# Designing a minibinder against a GrpB family protein

The target is a GrpB family protein.

Target sequence: MTREVRVVPYDNNWPNLFQQEVTRISNVLWREIVSVHHIGSTSIPGMSAKPIIDILLEVKDISEIDNYNNEMIALGYEPRGELGIPGRRYFSREELKDVRTHHVHTYQTDNIELERHLAFRDYMITHPDDVQVYSELKMVLARRFQWYIDGYISGKHLYMERMEKVAIEWYRSRDSYVNS

Starting binder: MDDEEEEEEFLRAFIRVVRRLLEIVRRDPNPEIRRLRAEAMLEIMRLAIGRNPDSPEFRALLREVAAV

Folding the sequences together gives this model.
């Protein structure tokens, strides 16, 4: 029925898990990949998170990614298509039934979604006070909504949308500041 | 721990987190960034309130955030 909301402290092994999975994915998608990034909360040192490795793939031609669905299935992924974000190809992986372990977000070069993901990661990496407070917020929400994942997701999602705007504004002004 | 005690502990923890976020918001020199962050805080406070808590401290904090 409902999944348990489990938020854990940052795990120093998460970067290794990311690298291991990138190797597997790259063996399949090497023709298409322009760049690969660790994103989301597990990419931010000190961030408490659900232990799900989010992977950002920048590719040459998003329409070609559909040709690799069978290979991605062979790696244990479920192809999810755009899943509400036009121009995305989304893949999810579970180790056991209902135990999500990886998300793959795939976008073509120059898609604005690439900036959104990277700006958020980079903002948080350089703002450890925000990381600490947001981690505490997630833990408070996870306890409140332990058996109601939609409540946890809703509470977190609205805050995250606003913080993504903060991160993008910071990211763009960072370039202007550096150039002057 | 009964439900009332659990709700009180949640509210105390939540208020503490929001006050720390407010400190961060007030230090940002960019007024547009302060406004965006304050709006995000208001969204969280509305969701956490699920029940309308009769807490003077929560209401005072909500006014402080809304004033940013």
């Amino acid at each position: 029925m409902t999944r348990e909301v489990r938020v854990v402290p940052y795990d120093n092994n998460w970067p290794n898990l990311f690298q291991q999975e990138v190797t597997r994915i790259s063996n399949v998608l090497w023709r298409e990949i322009v760049s690969v990034h660790h994103i989301g909360s597990t990419s931010i040192p000190g961030m408490s998170a659900k232990p799900i490795i989010d992977i950002l793939l920048e590719v040459k031609d998003i329409s070609e990614i559909d040709n690799y669905n069978n290979e991605m299935i062979a790696l244990g992924y479920e192809p999810r298509g755009e899943l509400g974000i036009p121009g995305r190809r989304y893949f999810s992986r579970e180790e056991l039934k209902d135990v999500r372990t990886h998300h793959v977000h795939t976008y073509q070069t120059d898609n604005i979604e690439l900036e959104r993901h990277l700006a958020f990661r980079d903002y948080m990496i350089t703002h450890p006070d925000d990381v600490q407070v947001y981690s505490e917020l997630k833990m408070v929400l996870a306890r409140r909504f332990q058996w109601y994942i939609d409540g946890y997701i809703s509470g977190k999602h609205l805050y995250m949308e606003r913080m993504e705007k903060v991160a993008i504004e910071w990211y763009r002004s960072r370039d202007s500041y550096v150039n002057s | 721990m009964d439900d009332e005690e659990e709700e009180e502990e949640f509210l105390r923890a939540f208020i503490r987190v929001v006050r720390r976020l407010l400190e961060i918001v007030r230090r940002d020199p960019n007024p547009e960034i302060r406004r965006l962050r304050a709006e995000a805080m208001l969204e969280i406070m509305r969701l956490a309130i699920g029940r309308n808590p009769d807490s003077p401290e929560f209401r005072a904090l909500l006014r402080e955030v809304a004033a940013v």

All structures and binding changes described here come from a computational model, not from measurements.

## Contacts along the two helices

Step 1 is Glu9Arg + Leu36Tyr. The binder's Glu9, in helix 1, has no steady contact, while Leu36, in helix 2, rests on the target's Lys165 and Val166. (Residues numbered above 100 are always the target's.) Against the starting design, the variant is predicted to win on affinity by a wide margin, and it becomes the reference. Tyr36 adds Arg162 to those partners, while Arg9 makes no steady contact. An aromatic ring plausibly suits the long hydrocarbon stems of arginine and lysine, though neither mutation is tested alone.

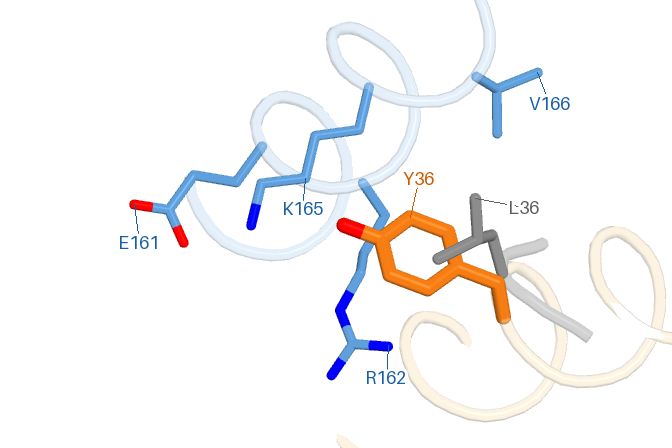
Leu36Tyr beside target Glu161, Arg162, Lys165 and Val166, with the old side chain gray, the new one orange and target residues blue. Throughout, dashed lines are the polar contacts of just the one model drawn; some don't hold up in repeat predictions, and the text doesn't count them.

Step 2 is Ala13Leu + Arg51Lys. Ala13, in helix 1, grazes Val140, and loop residue Arg51 has no steady partner. With these mutations, the binder is expected to bind far worse. Leu13 meets Arg143, Lys51 stays unengaged, and Val17 and Leu21 exchange partners, giving up Leu137 and Tyr159. The larger side chain may shift helix 1.

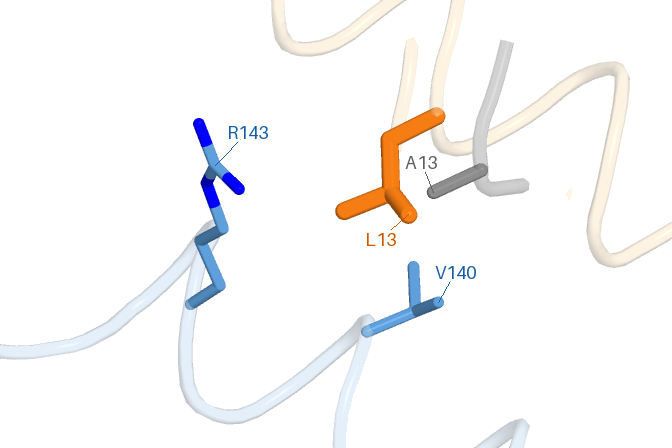
Ala13Leu with target Val140 and Arg143.

Step 3 is Phe14Met + Glu43Ala. Phe14, in helix 1, lies against Val140, and Glu43, in helix 2, against Leu158. The pair outperforms the reference in predicted binding and is carried forward. Met14 reaches both Leu137 and Val140, and Ala43 keeps Leu158. Flexible methionine may fit this aliphatic patch better, and alanine removes a charge beside a leucine; either could contribute.

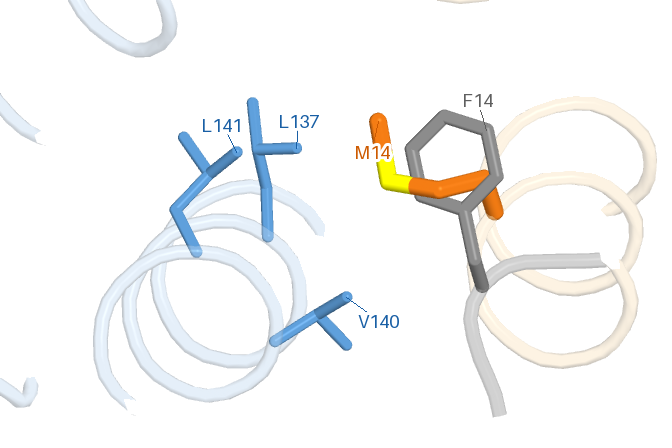
Phe14Met with target Leu137, Val140 and Leu141.

Step 4 is Ile24Leu + Ile44Leu. Ile24, in helix 1, touches Asp129 and Asp130; Ile44, in helix 2, touches Tyr159. This binder is a comparable hit in the model, so the reference stays. Leu24 keeps both partners and Leu44 adds Leu137, while Glu39 loses its packing against Arg162. The swaps preserve size and hydrophobicity, and any small effects may cancel.

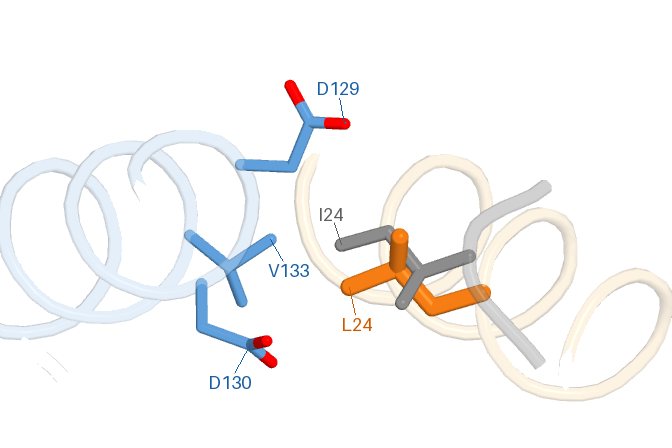
Ile24Leu with target Asp129, Asp130 and Val133.

Step 5 is Glu7Tyr + Ile44Trp, replacing helix 1's salt bridge to Arg144 and the isoleucine on Tyr159. Against the reference, the variant loses heavily on predicted affinity. The binder adopts a different pose, with Tyr7 unengaged and Trp44 lying on Leu158 and hydrogen-bonding to the Gly155 backbone. The indole is probably too bulky for the original arrangement.

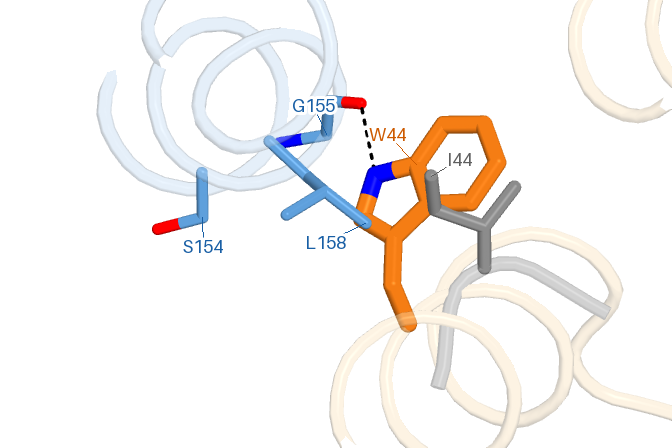
Ile44Trp with target Ser154, Gly155 and Leu158, the old binder laid onto the new pose.

## The surface around Glu136

Step 6 is Glu7Arg + Arg20Lys. Glu7 pairs with Arg144, while Arg20, in helix 1, pairs with Glu136 and touches Gln132 and Val133. If both mutations are made, the binder is predicted to bind about equally well, and the reference stands. Lys20 retains the salt bridge and Val133; Arg7 has no steady partner. Either cation seems to serve Glu136, and Glu7's bridge appears dispensable.

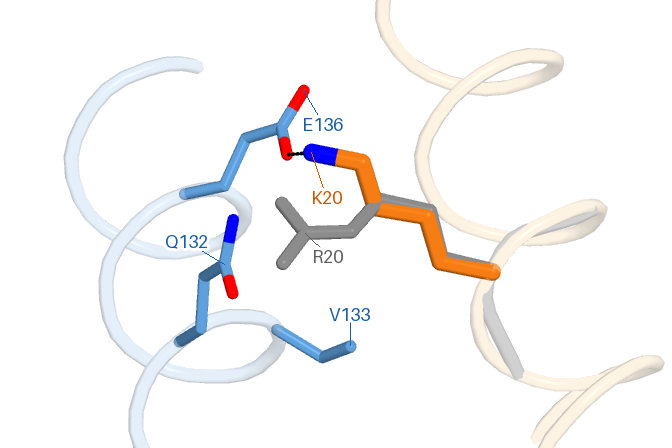
Arg20Lys with target Gln132, Val133 and Glu136.

Step 7 is Met14Phe + Val17Arg. Met14 covers Leu137 and Val140, and Val17, one turn along, sits against Glu136 and Leu137. The pair falls far below the reference in computed binding. The model cannot place this binder confidently, so there are no contacts to read. Earlier designs dock with Phe14, which casts suspicion on Arg17: despite the nearby glutamate, it would bring a long, charged side chain against Leu137.

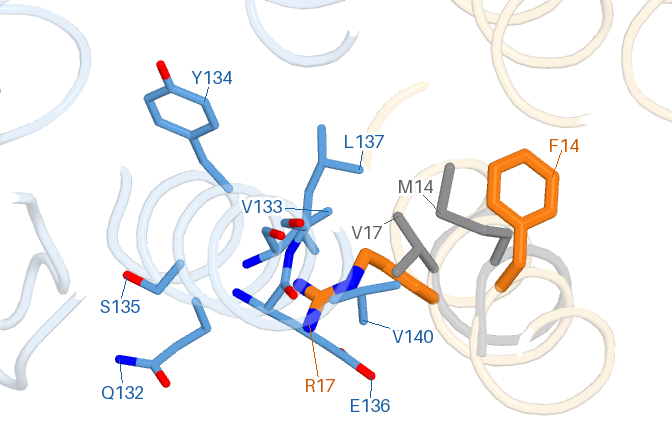
Val17Arg + Met14Phe laid onto the earlier pose, with the target stretch from Gln132 to Leu137, and Val140.

Step 8 is Val17Leu + Asn30Asp. Val17 touches Glu136 and Leu137, and Asn30, in the loop between the helices, only brushes Glu169. The binder is predicted to be a comparable hit and is not adopted. Leu17 adds Val133 and Asp30 grazes Ser173, but Leu21 loses Tyr159 and Ile24 loses Asp130. Position 17 apparently accepts a somewhat larger aliphatic residue, at some cost to its neighbours.

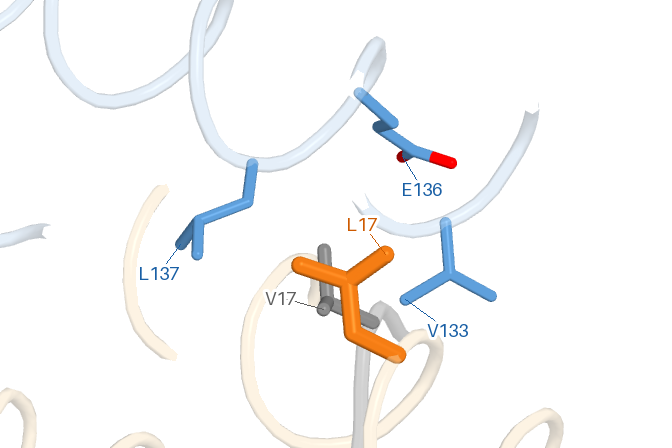
Val17Leu with target Val133, Glu136 and Leu137.

## The patches at Tyr159 and Leu137

Step 9 is Asn30Gln + Ala40Ser. Asn30 brushes Glu169, and Ala40, in helix 2, nestles against Tyr159 and Arg162. Against the reference, the variant is predicted to lose badly on affinity. No reliable pose emerges, so contacts offer no explanation. A hydroxyl at the closely packed position 40 may be costly to bury, although Gln30 cannot be excluded.

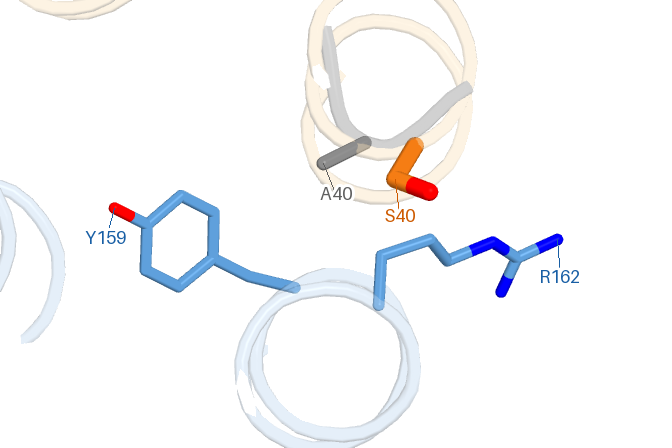
Ala40Ser laid onto the earlier pose, with target Tyr159 and Arg162.

Step 10 is Val17Arg + Ile24Asn, at the valine on Glu136 and Leu137 and the isoleucine on Asp129 and Asp130. With these mutations, binding is expected to be far worse. Again the placement is uncertain. Arg17 recurs from step 7, strengthening the inference that this position needs a nonpolar residue, though Asn24 may add to the damage.

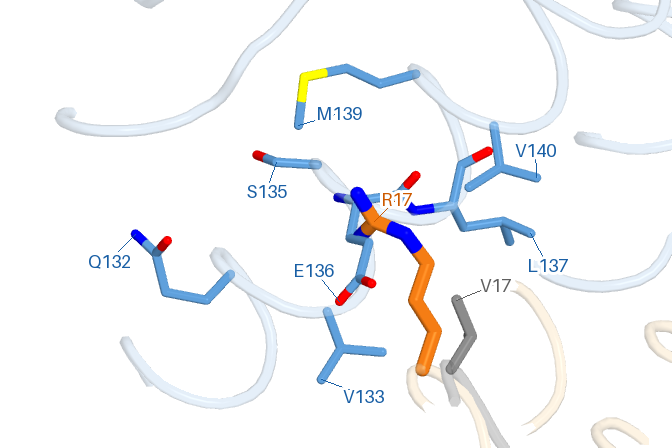
Val17Arg laid onto the earlier pose, with target residues including Val133, Glu136, Leu137 and Val140.

Step 11 is Ala40Val + Ile44Val. Both original residues touch Tyr159, and Ala40 also meets Arg162. The pair underperforms the reference in predicted binding. Val40 adds Met163, but Val44 has no steady contact and Leu21 also loses Tyr159. Extra bulk at 40 and shorter reach at 44 probably loosen the packing around this tyrosine.

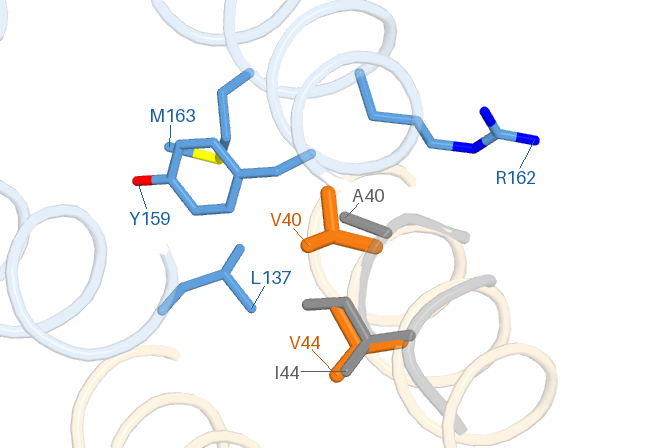
Ala40Val + Ile44Val with target Leu137, Tyr159, Arg162 and Met163.

## The acidic and basic edges

Step 12 is Leu21Met + Ile33Lys. Leu21, in helix 1, touches Val133 and Tyr159; Ile33, in helix 2, touches Val166 and Glu169. This binder is a stronger predicted hit and becomes the reference. Met21 keeps both partners, Lys33 extends its contacts to Trp170, and Arg37 gains Met163. Lysine may offer a hydrocarbon stem for packing and a charge that complements Glu169, although no salt bridge is seen and Met21 may share the credit.

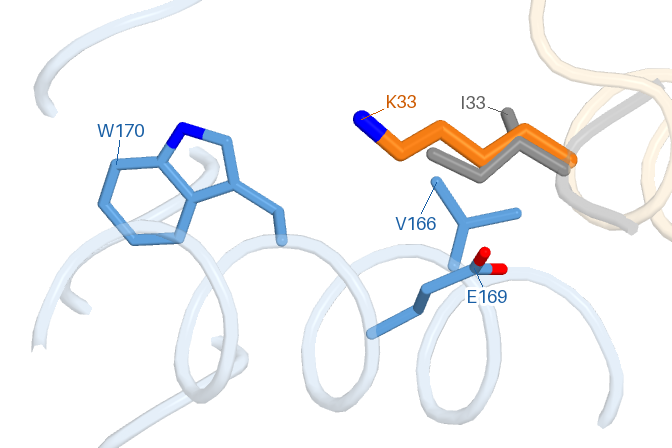
Ile33Lys with target Val166, Glu169 and Trp170.

Step 13 is Asp3Glu + Ile24Leu. Asp3, early in helix 1, has no steady partner, and Ile24 lies on Asp129 and Asp130. Against the reference, the variant loses on computed affinity. Glu3 remains free and Leu24 keeps both aspartates, while Ile44 gains Leu137 and Phe10 loses Leu141. The contacts at the mutated positions do not explain the decline.

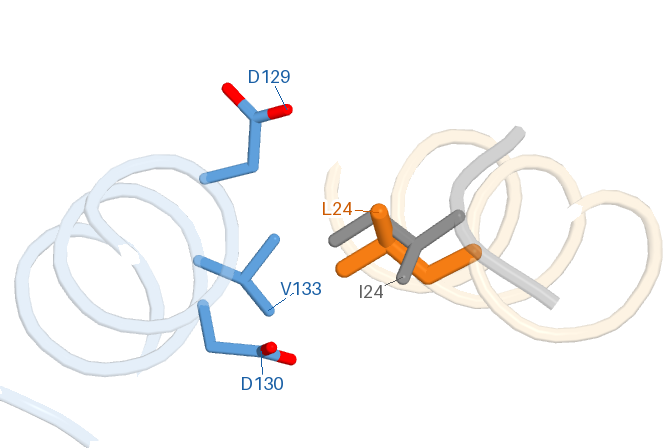
Ile24Leu with target Asp129, Asp130 and Val133.

Step 14 is Asp3Glu + Glu7Arg, combining the unengaged aspartate with the glutamate that pairs with Arg144. If these mutations are made, the binder should bind about equally well according to the model, and the reference is retained. Arg7 has no steady contact, but Glu3 takes over the salt bridge, which may offset the loss.

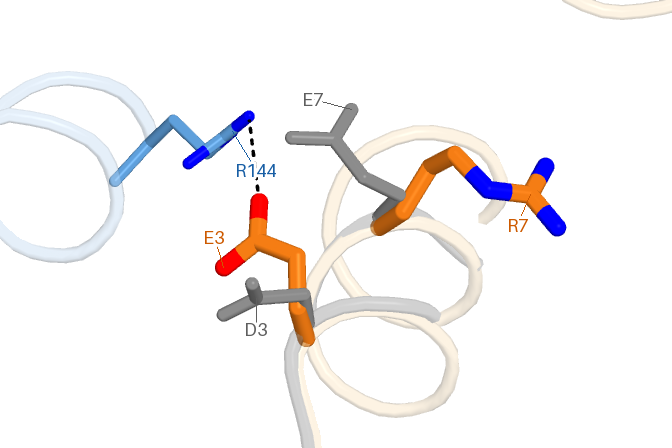
Glu7Arg + Asp3Glu with target Arg144.

Step 15 is Arg20Lys + Ile24Leu. Arg20 forms a salt bridge with Glu136, and Ile24 touches Asp129 and Asp130. The pair underperforms the reference in predicted binding. Those contacts survive, but Phe10 again loses Leu141. Because Lys20 and Glu3 each appear in neutral variants, Leu24 is the likelier cause here and in step 13. Its tie in step 4 may reflect the accompanying Leu44 or the earlier background.

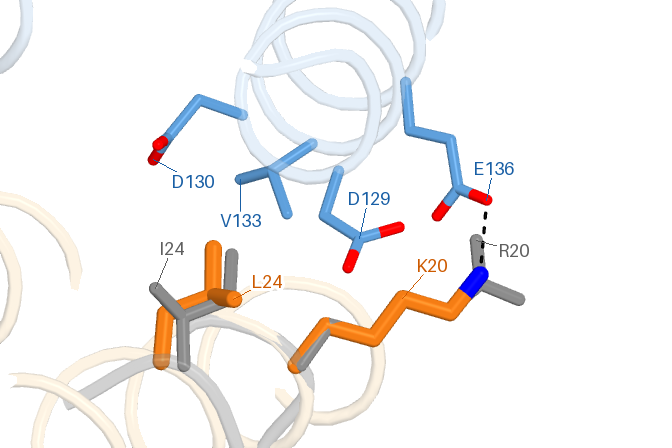
Ile24Leu + Arg20Lys with target Asp129, Asp130, Val133 and Glu136.

## What the target asks of a binder

The best design comes from step 12 and carries Glu9Arg + Phe14Met + Leu21Met + Ile33Lys + Leu36Tyr + Glu43Ala. It is predicted to bind far better than the starting binder, with a confidently modelled interface.

Final binder: MDDEEEEERFLRAMIRVVRRMLEIVRRDPNPEKRRYRAEAMLAIMRLAIGRNPDSPEFRALLREVAAV

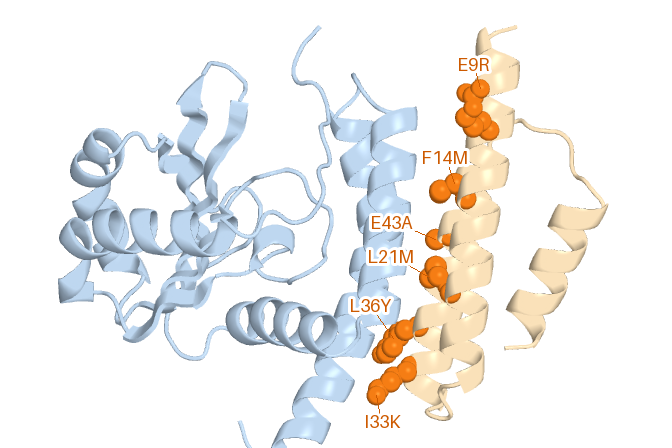
The final complex, with the target pale blue, the binder pale orange and side chains that differ from the start as orange spheres.

The predictions favor a nonpolar core of closely matched side chains. On helix 1, the binder's Phe10, Met14, Val17 and Met21 cover the target's Leu141, Val140, Leu137, Val133 and Tyr159, with isoleucine preferred at 24. On helix 2, isoleucine or leucine at 44 reaches Tyr159, and Tyr36 lies over Lys165 and Val166. Alanine suits positions 13, 40 and 43.

Around that core, the favored design meets the target's acids with cations: Arg16 and Arg20 at Glu136, Arg27 at Asp129, Lys33 beside Glu169, and Arg37 at Asp130, with a hydrogen bond to Tyr123. Most of these are untested, and the salt bridge to Arg144 appears optional.

Since every mutation is judged in a pair, the cautions are inferences. The predictions argue against arginine at 17, extra bulk at 13, serine or valine at 40, and a side chain at 44 as large as tryptophan or as short as valine.